The surface we are concerned with lay on the sensor of blue light using FAD from Betaproteobacteria. It was a stretch of β-sheet with exposed hydrophobic side chains, bordered by loops and helices that offered polar and charged groups. A minibinder of 92 residues covered it with its first two helices.

The target sequence: MTDLVAVAYVSSAAHPFFEDELERLLVGARQANESEGITGVLLYDDGTFFQYIEGPAEGIDRIYKRIKASHEHHGLIQLFNRKVHERNFQDWSMGFTKAPKSMLLSLSQASWEEMVSTHKGKLNVGSGIKLLLEFWSKAVRR

The starting binder: MSDFERRRRIRDRLFEALDKAADEADDEDLKYELVLLAIAAAKGDEPLERAAKRIDNPERAEALVERALRDPRFRDDPDLRRLRDILRRARR

A model of the two together, with the target as the first chain:
């Protein structure tokens, strides 16, 4: 059994991304992650990407190499890369049947509050949503 | 140059300088906080001194920025020097 590994990084978008482009990026990323047993989240704000992925070590290695080679961003900084005991985003790779990951693109404060009010009870799915909120809060707080 | 491109270039250079210096110092927790400060600096929608007050240990943060400034590639970078000066002023 392979160890679970988590990687988080920040990077600069090569150009301004708008909702259509971000949705296409997320669809491709979800398909690749699913094939490797990887779960995670992607946040985009004003030219900055934040991504956290977790999964089997070999799958993480392949996906992270693809991420590093992508021309859609640069200036990539790995924030951590370590073994983990359990997933933070266990249900997100199985998003075939759940709310689309495009909700991450709408994680402005107002969009987040609307999602919470609309999907009461579903928030216990992701302790990882709290991690996103903490990152988002620190990234945009005064 | 567009405002997006200007902010991106600032972000890229700060990210590069801090990533190298943090790896040499083996200080991942501090790297995260400095990345957040670099994003705030590039975004420019708040006084950078306010953002710097969210740094848990400004002395360590300043030391990391000083390490980045020892690299000839970044020695004269005006944004990195601005970060250093602000962190010095954020100390109590």
């Amino acid at each position: 059994m392979t160890d679970l590994v988590a990687v988080a990084y920040v990077s600069s978008a090569a150009h301004p991304f708008f909702e259509d482009e971000l949705e296409r990026l997320l669809v491709g990323a979800r398909q690749a992650n699913e094939s490797e047993g990887i779960t995670g989240v992607l946040l985009y704000d004003d030219g900055t990407f934040f991504q956290y992925i977790e999964g089997p070590a070999e799958g993480i290695d392949r996906i992270y190499k693809r991420i590093k080679a992508s021309h859609e961003h640069h200036g990539l900084i790995q924030l951590f890369n370590r073994k983990v005991h359990e997933r933070n985003f266990q249900d997100w790779s199985m998003g075939f049947t759940k709310a689309p990951k495009s909700m991450l693109l709408s994680l402005s404060q107002a969009s987040w509050e609307e999602m919470v009010s609309t999907h009461k009870g579903k928030l216990n799915v992701g302790s990882g949503i709290k991690l996103l909120l903490e990152f988002w809060s620190k990234a945009v707080r005064r | 140059m567009s405002d997006f491109e200007r902010r991106r270039r600032i972000r890229d250079r700060l990210f590069e300088a801090l990533d190298k210096a943090a790896d040499e110092a083996d200080d991942e927790d501090l790297k995260y906080e400095l990345v957040l400060l670099a994003i705030a600096a590039a975004k420019g929608d708040e006084p950078l001194e306010r953002a710097a007050k969210r740094i848990d240990n400004p002395e360590r943060a300043e030391a990391l920025v000083e390490r980045a400034l020892r690299d000839p590639r970044f020695r004269d970078d005006p944004d990195l020097r601005r970060l250093r000066d602000i962190l010095r002023r954020a100390r109590r």

Nothing here was measured: every structure and every outcome came from computation. Each mutant was built on the best design so far and compared with it, so try guessing the result as we go.

## Mutant 1: R7Y and R8M

We begin in the binder's first helix, with R7Y and R8M. Arg7 had formed a salt bridge with target Asp46, and Arg8 had rested against target Ser12 and His74. Predicted binding was far weaker. The binder could no longer be placed reliably, perhaps because the salt bridge was gone, though either replacement could have been responsible.

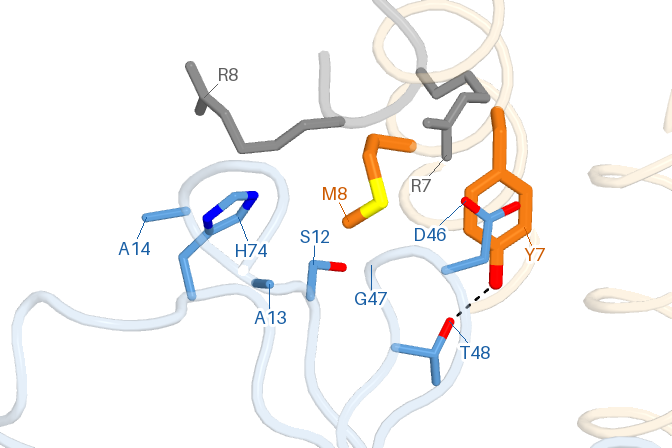
R7Y and R8M near target Ser12, Asp46 and His74, with old side chains in gray, new ones in orange and target residues in blue. In every panel, a dashed line is a polar contact in that particular model; the description keeps to bonds found in a majority of the models.

## Mutant 2: D19I

D19I put a hydrophobic side chain further along that helix, where Asp19 had leaned on target Ile77. The calculation strongly disfavored it and gave no trustworthy arrangement of the complex. Pairing two isoleucines sounds attractive, but a bulky, branched side chain may not have fitted here.

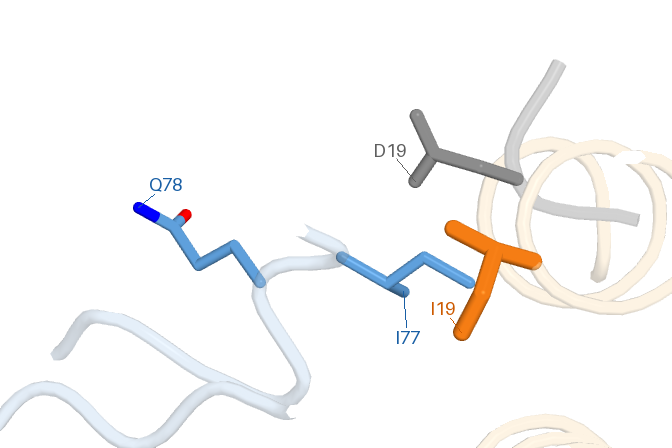
D19I beside target Ile77 and Gln78, with the mutant laid onto the earlier design's pose.

## Mutant 3: F15S and I39E

F15S and I39E made one position in each contacting helix polar. Phe15 had covered target Val10, Ser11 and Ile77, while Ile39 had met target Thr48. This mutant was expected to be a far weaker binder, and its position on the target became uncertain. Together, the replacements probably removed too much of the nonpolar surface that matched the sheet.

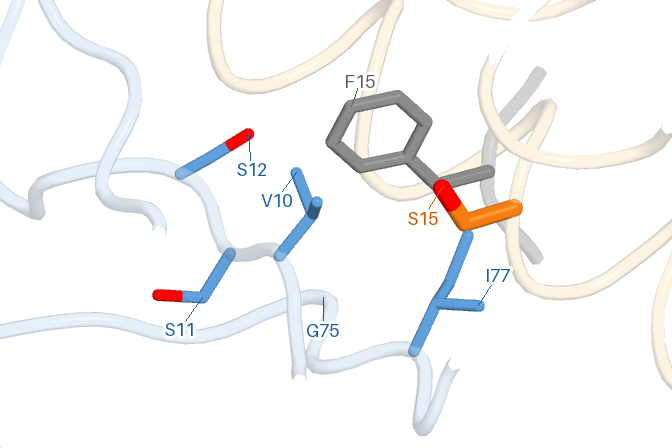
F15S near target Val10, Ser11 and Ile77, superimposed on the earlier design's pose.

## Mutant 4: R11Y and L36I

Next came R11Y and L36I. Arg11 had hydrogen-bonded to the target's Ser12, Thr48 and Gly47 backbone, whereas Leu36 had only grazed target Phe135. Predicted binding was weaker, with no dependable placement of the binder. Tyrosine cannot reproduce arginine's fan of hydrogen bond donors, a plausible explanation, although L36I may have contributed.

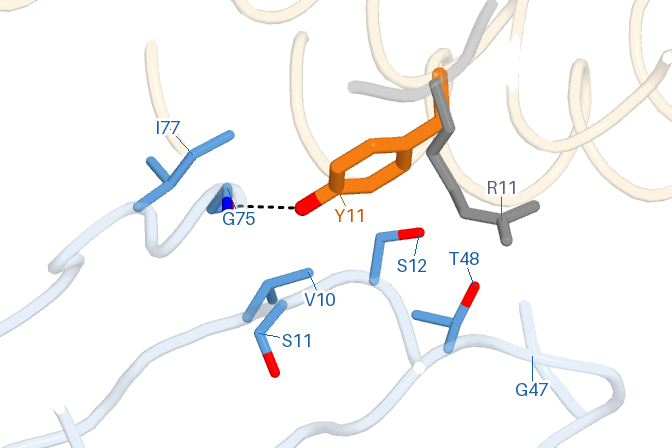
R11Y among target Ser12, Gly47 and Thr48.

## Mutant 5: D19A and D29H

D19A shortened the side chain facing target Ile77, and D29H changed a second-helix residue with no consistent partner. The calculation favored the pair, and this became the best design so far.

Ala19 lightly brushed target Leu76 and Ile77, and His29 just reached target Glu134. Binder Arg11 and Phe15 gained packing against target Ser12, Phe15 also against Gly75. Some contacts disappeared, including the salt bridge from binder Lys43 to target Asp45. A small residue at 19 may have let the helix settle where isoleucine could not, but alanine was never tested alone.

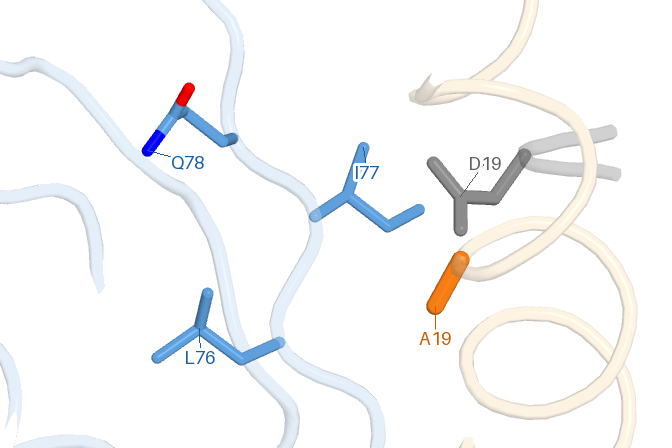
D19A beside target Leu76, Ile77 and Gln78.

## Mutant 6: F4L and K43G

Now consider F4L with K43G. Phe4, early in the first helix, had lain against the target's loop residues His15, Pro16 and Gly47. Lys43, in the second, had sat near the similarly charged target Arg142. This mutant was disfavored. Leu4 merely skimmed target Asp46, and Gly43 had no lasting contact. Losing the aromatic ring, or loosening the helix with glycine, may have outweighed any relief of repulsion.

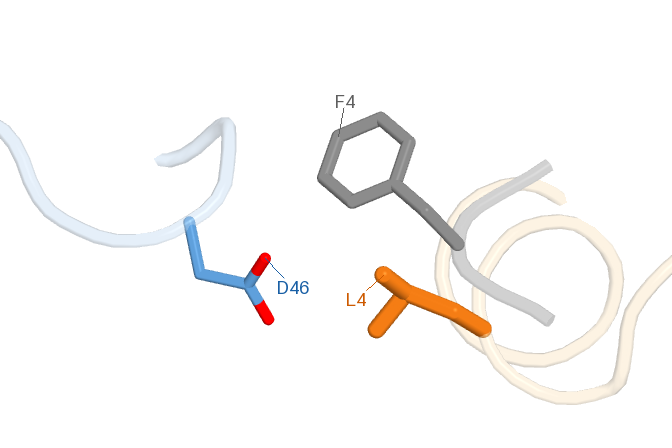
F4L near target Asp46, with the old binder laid onto the new pose.

## Mutant 7: K43R

K43R alone kept the positive charge that had sat near target Arg142 but changed its shape. Predicted binding was stronger, and the replacement was carried forward. Arg43 formed a salt bridge with target Asp46 and lay against Arg142, while binder Leu36 gained contact with target Lys138. Arginine's long reach and flat guanidinium group probably allowed enough pairing and packing to offset the neighboring positive charge.

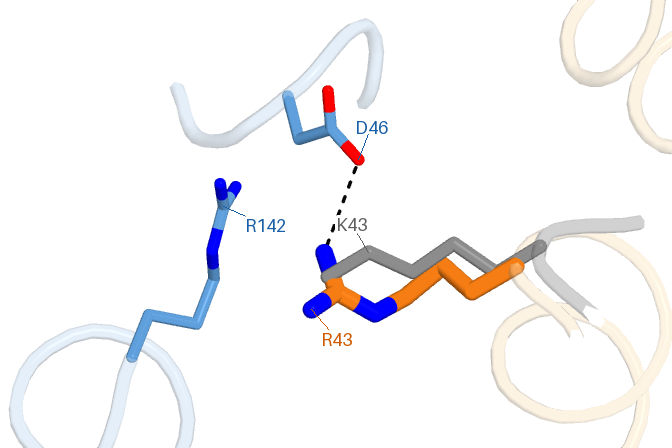
K43R with target Asp46 and Arg142.

## Mutant 8: E28R and Y32E

E28R and Y32E both altered charge on the second helix. By this stage, Glu28 touched target Phe80 and formed a salt bridge with Arg82, and Tyr32 nestled among target Phe50, Leu131, Glu134 and Phe135. The result was expected to be a weaker binder. Arg28 lay against target Leu79 and Phe80 without the bridge, and Glu32 retained only Phe135. Either the broken charge pair or the lost aromatic packing could have explained it.

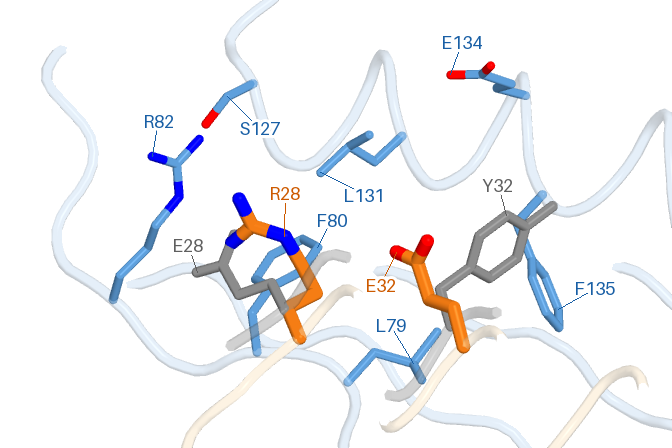
E28R and Y32E with target Leu79, Phe80, Arg82, Leu131 and Phe135.

## Mutant 9: F4K and V35T

F4K replaced the ring lying on target His15, Pro16 and Gly47, and V35T introduced a hydroxyl where Val35 had met target Val10 and Ile77. Predicted binding was much weaker, and no convincing complex emerged. Threonine is about valine's size, so any penalty there likely came from burying a polar group, but the lysine could also have accounted for the loss.

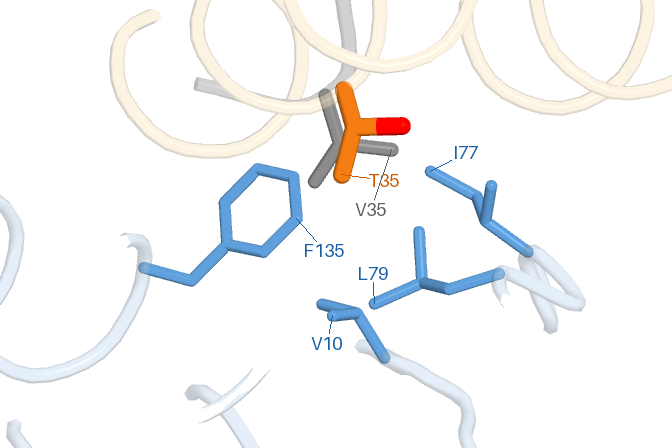
V35T among target Val10, Ile77, Leu79 and Phe135.

## Mutant 10: E33Q and F74Y

E33Q lay in the binder's second helix and F74Y in one of its loops, and neither original residue had held a regular contact with the target. The calculation favored this mutant, so both replacements stayed. The new residues made no regular contact either, and binder Ile39 lost its packing against target Thr48. The contacts did not explain the gain.

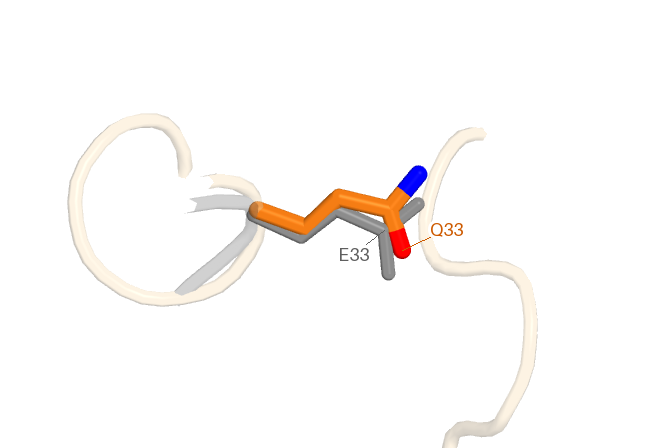
E33Q, with the old binder laid onto the new pose and no target residue close enough to draw.

## Mutant 11: F15L and K31R

F15L and K31R each preserved general chemical character. Phe15 had spanned target Val10, Ser11, Ser12, Gly75 and Ile77, and Lys31 had hydrogen-bonded to the target backbone at Gln78 and Leu79. The pair was heavily disfavored. The binder shifted, leaving Leu15 in faint contact with target Val10 and Ile77, and Arg31 with target Leu79. Apparently exact shape mattered at one or both positions.

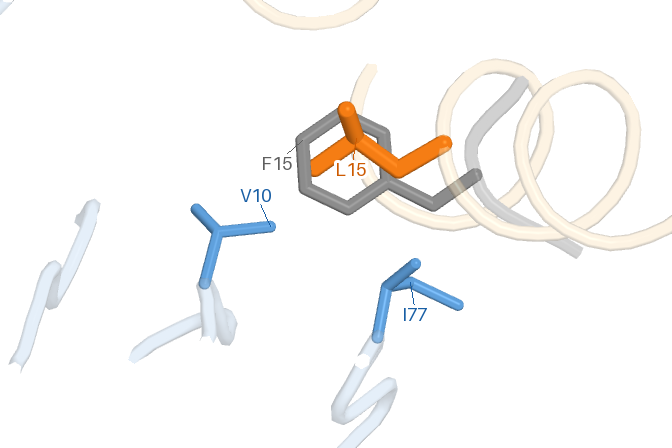
F15L near target Val10 and Ile77, with the old binder superimposed on the new pose.

## Mutant 12: L36Y

L36Y enlarged a second-helix residue that had no persistent target contact in the best design so far. Predicted binding was far weaker, even though Tyr36 now rested against target Lys138. That contact did not account for the outcome; possibly the ring was awkward to accommodate.

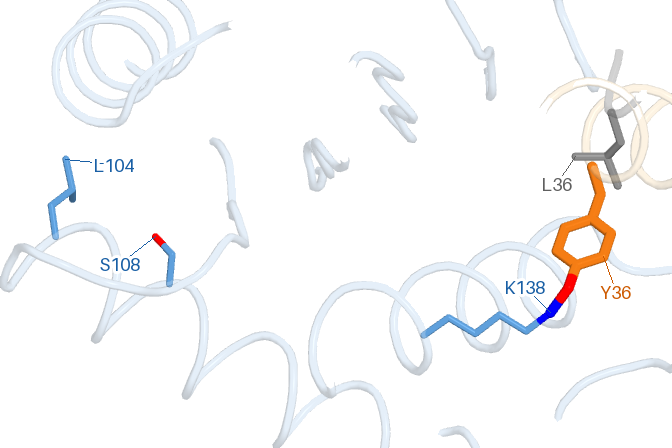
L36Y with target Leu104, Ser108 and Lys138.

## Mutant 13: E24N and E66D

E24N neutralized a binder loop residue, and E66D shortened one in the fourth helix. Neither glutamate had steadily engaged the target. This mutant was expected to be a stronger binder and became the best design so far.

Asn24 just brushed target Gln78, while Asp66 found no partner. Elsewhere, binder Glu16 and Ala19 gained packing against target Gly75 and Ile77, respectively, and binder Glu28 hydrogen-bonded to target Ser127. The benefit may have been indirect, through better seating, and could not be assigned to either replacement.

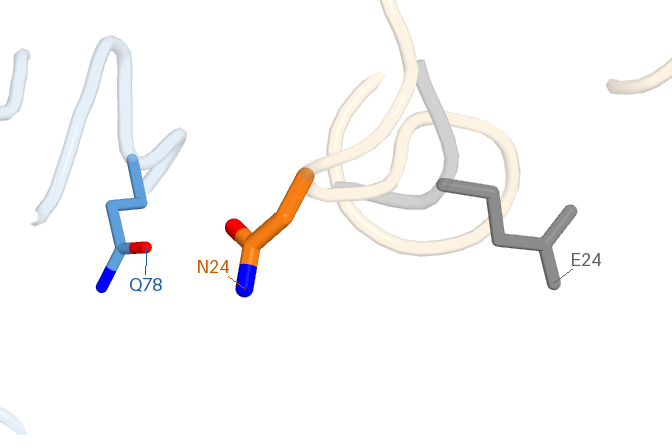
E24N beside target Gln78, with the old binder laid onto the new pose.

## Mutant 14: R7D and E16I

R7D reversed the charge that had paired with target Asp46, and E16I replaced the glutamate resting on target Gly75. The calculation strongly disfavored them. Asp7 had no stable partner, Ile16 met target His74, and the binder moved, with its Phe4 losing hold of the target loops. Repulsion from Asp46 was a likely contributor, although neither test of position 7 changed it alone.

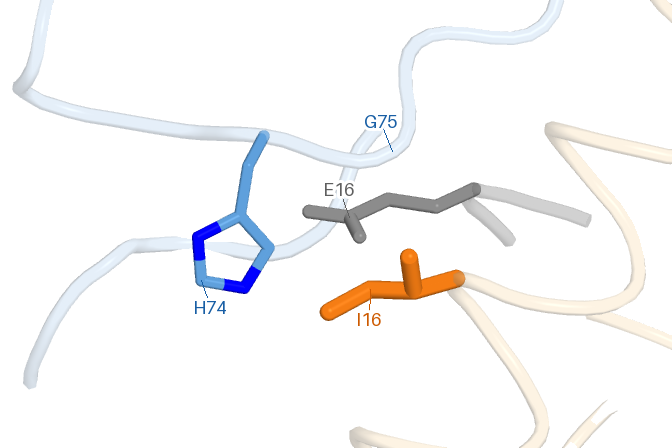
E16I beside target His74 and Gly75.

## Mutant 15: R11A and D12W

R11A and D12W changed two neighbors that had both hydrogen-bonded to target Ser12. Arg11 had also bonded to the target backbone at Asp46 and Gly47, and Asp12 had touched target His74. Predicted binding was much weaker, and the binder had no reliable position. Presumably the polar network was lost, and tryptophan may have added crowding.

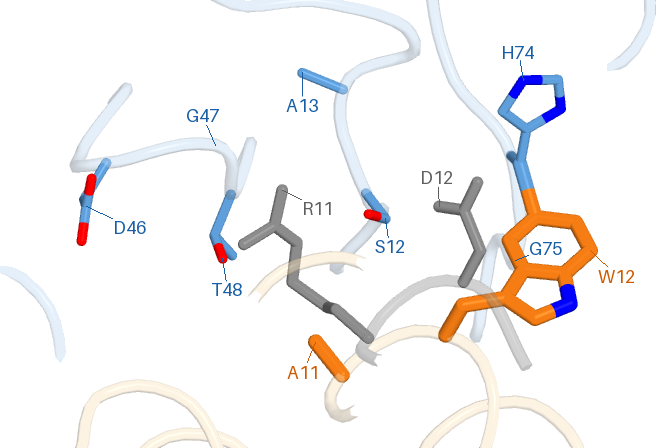
R11A and D12W near target Ser12, Asp46, Gly47 and His74.

## Mutant 16: D12N and F15Y

D12N removed the charge beside target Ser12 and His74, while F15Y added a hydroxyl to the ring covering target Val10 and Ile77. This was expected to be a far weaker binder. Yet Asn12 still bonded to Ser12, and Tyr15 kept the ring's contacts and added a hydrogen bond to target Thr48. The cost may have lain in the second helix, where binder Lys31 lost its bond to target Leu79, and binder Leu36 and Ile39 lost their packing.

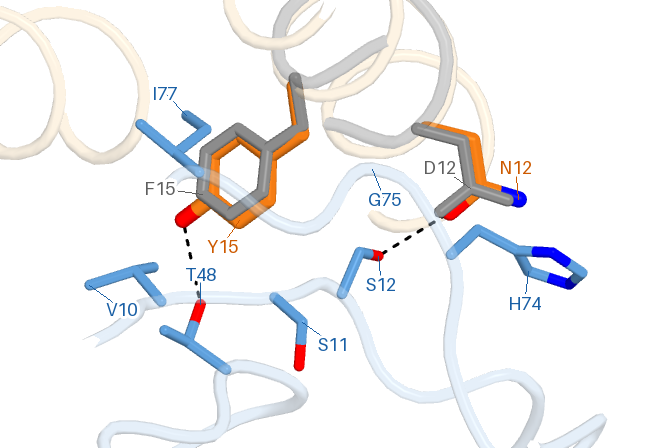
D12N and F15Y with target Val10, Ser12, Thr48, His74 and Ile77.

## Mutant 17: F4M and E16H

F4M put a flexible chain in place of the ring on target His15, Pro16 and Gly47, and E16H changed the residue against target Gly75. Predicted binding was weaker. His16 touched target His74 and Gly75, but Met4 made no lasting contact. As with leucine and lysine at this position, the missing ring was a plausible cause, though each came with a second replacement.

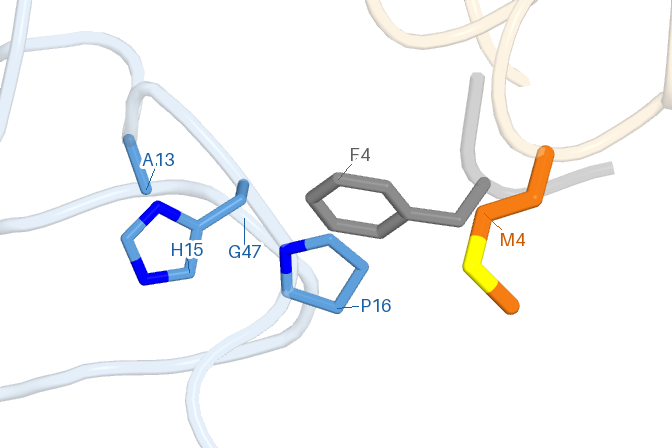
F4M near target Ala13, His15, Pro16 and Gly47.

## What the predictions favored

The best design overall was mutant 13, which carried D19A, E24N, D29H, E33Q, K43R, E66D and F74Y. Its predicted binding was far stronger than that of the starting design, and its interface was modelled with confidence.

Its sequence: MSDFERRRRIRDRLFEALAKAADNADDEHLKYQLVLLAIAAARGDEPLERAAKRIDNPERAEALVDRALRDPRYRDDPDLRRLRDILRRARR

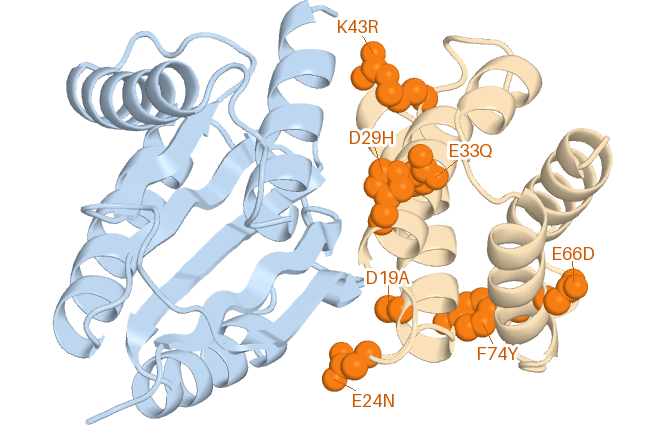
The whole final complex, with the target in pale blue, the binder in pale orange and side chains that differ from the start as orange spheres.

So what did this target want? The predictions favored a closely fitted hydrophobic center, with binder Phe15 and Val35 over target Val10 and Ile77, and a small alanine beside them at 19. Aromatic rings flanked it: binder Phe4 on the target's His15 and Pro16 loop, and binder Tyr32 against target Phe50, Leu131 and Phe135.

They also favored well-matched polar groups. Binder Arg11 and Asp12 bonded to target Ser12, binder Lys31 to the target backbone, and binder Glu28 paired with target Arg82. Target Asp46 accepted arginines from binder positions 7 and 43, and K43R was the only gain traced to a single replacement. Most other preferences were inferred from paired changes.

The things to avoid, by these calculations, were polar residues in the hydrophobic center, isoleucine at 19, tyrosine at 36, reversed charges at the salt bridges, and the loss of Phe4 or Arg11. Even mutants with conservative replacements of Phe15 were strongly disfavored, and an extra contact was no guarantee of stronger predicted binding.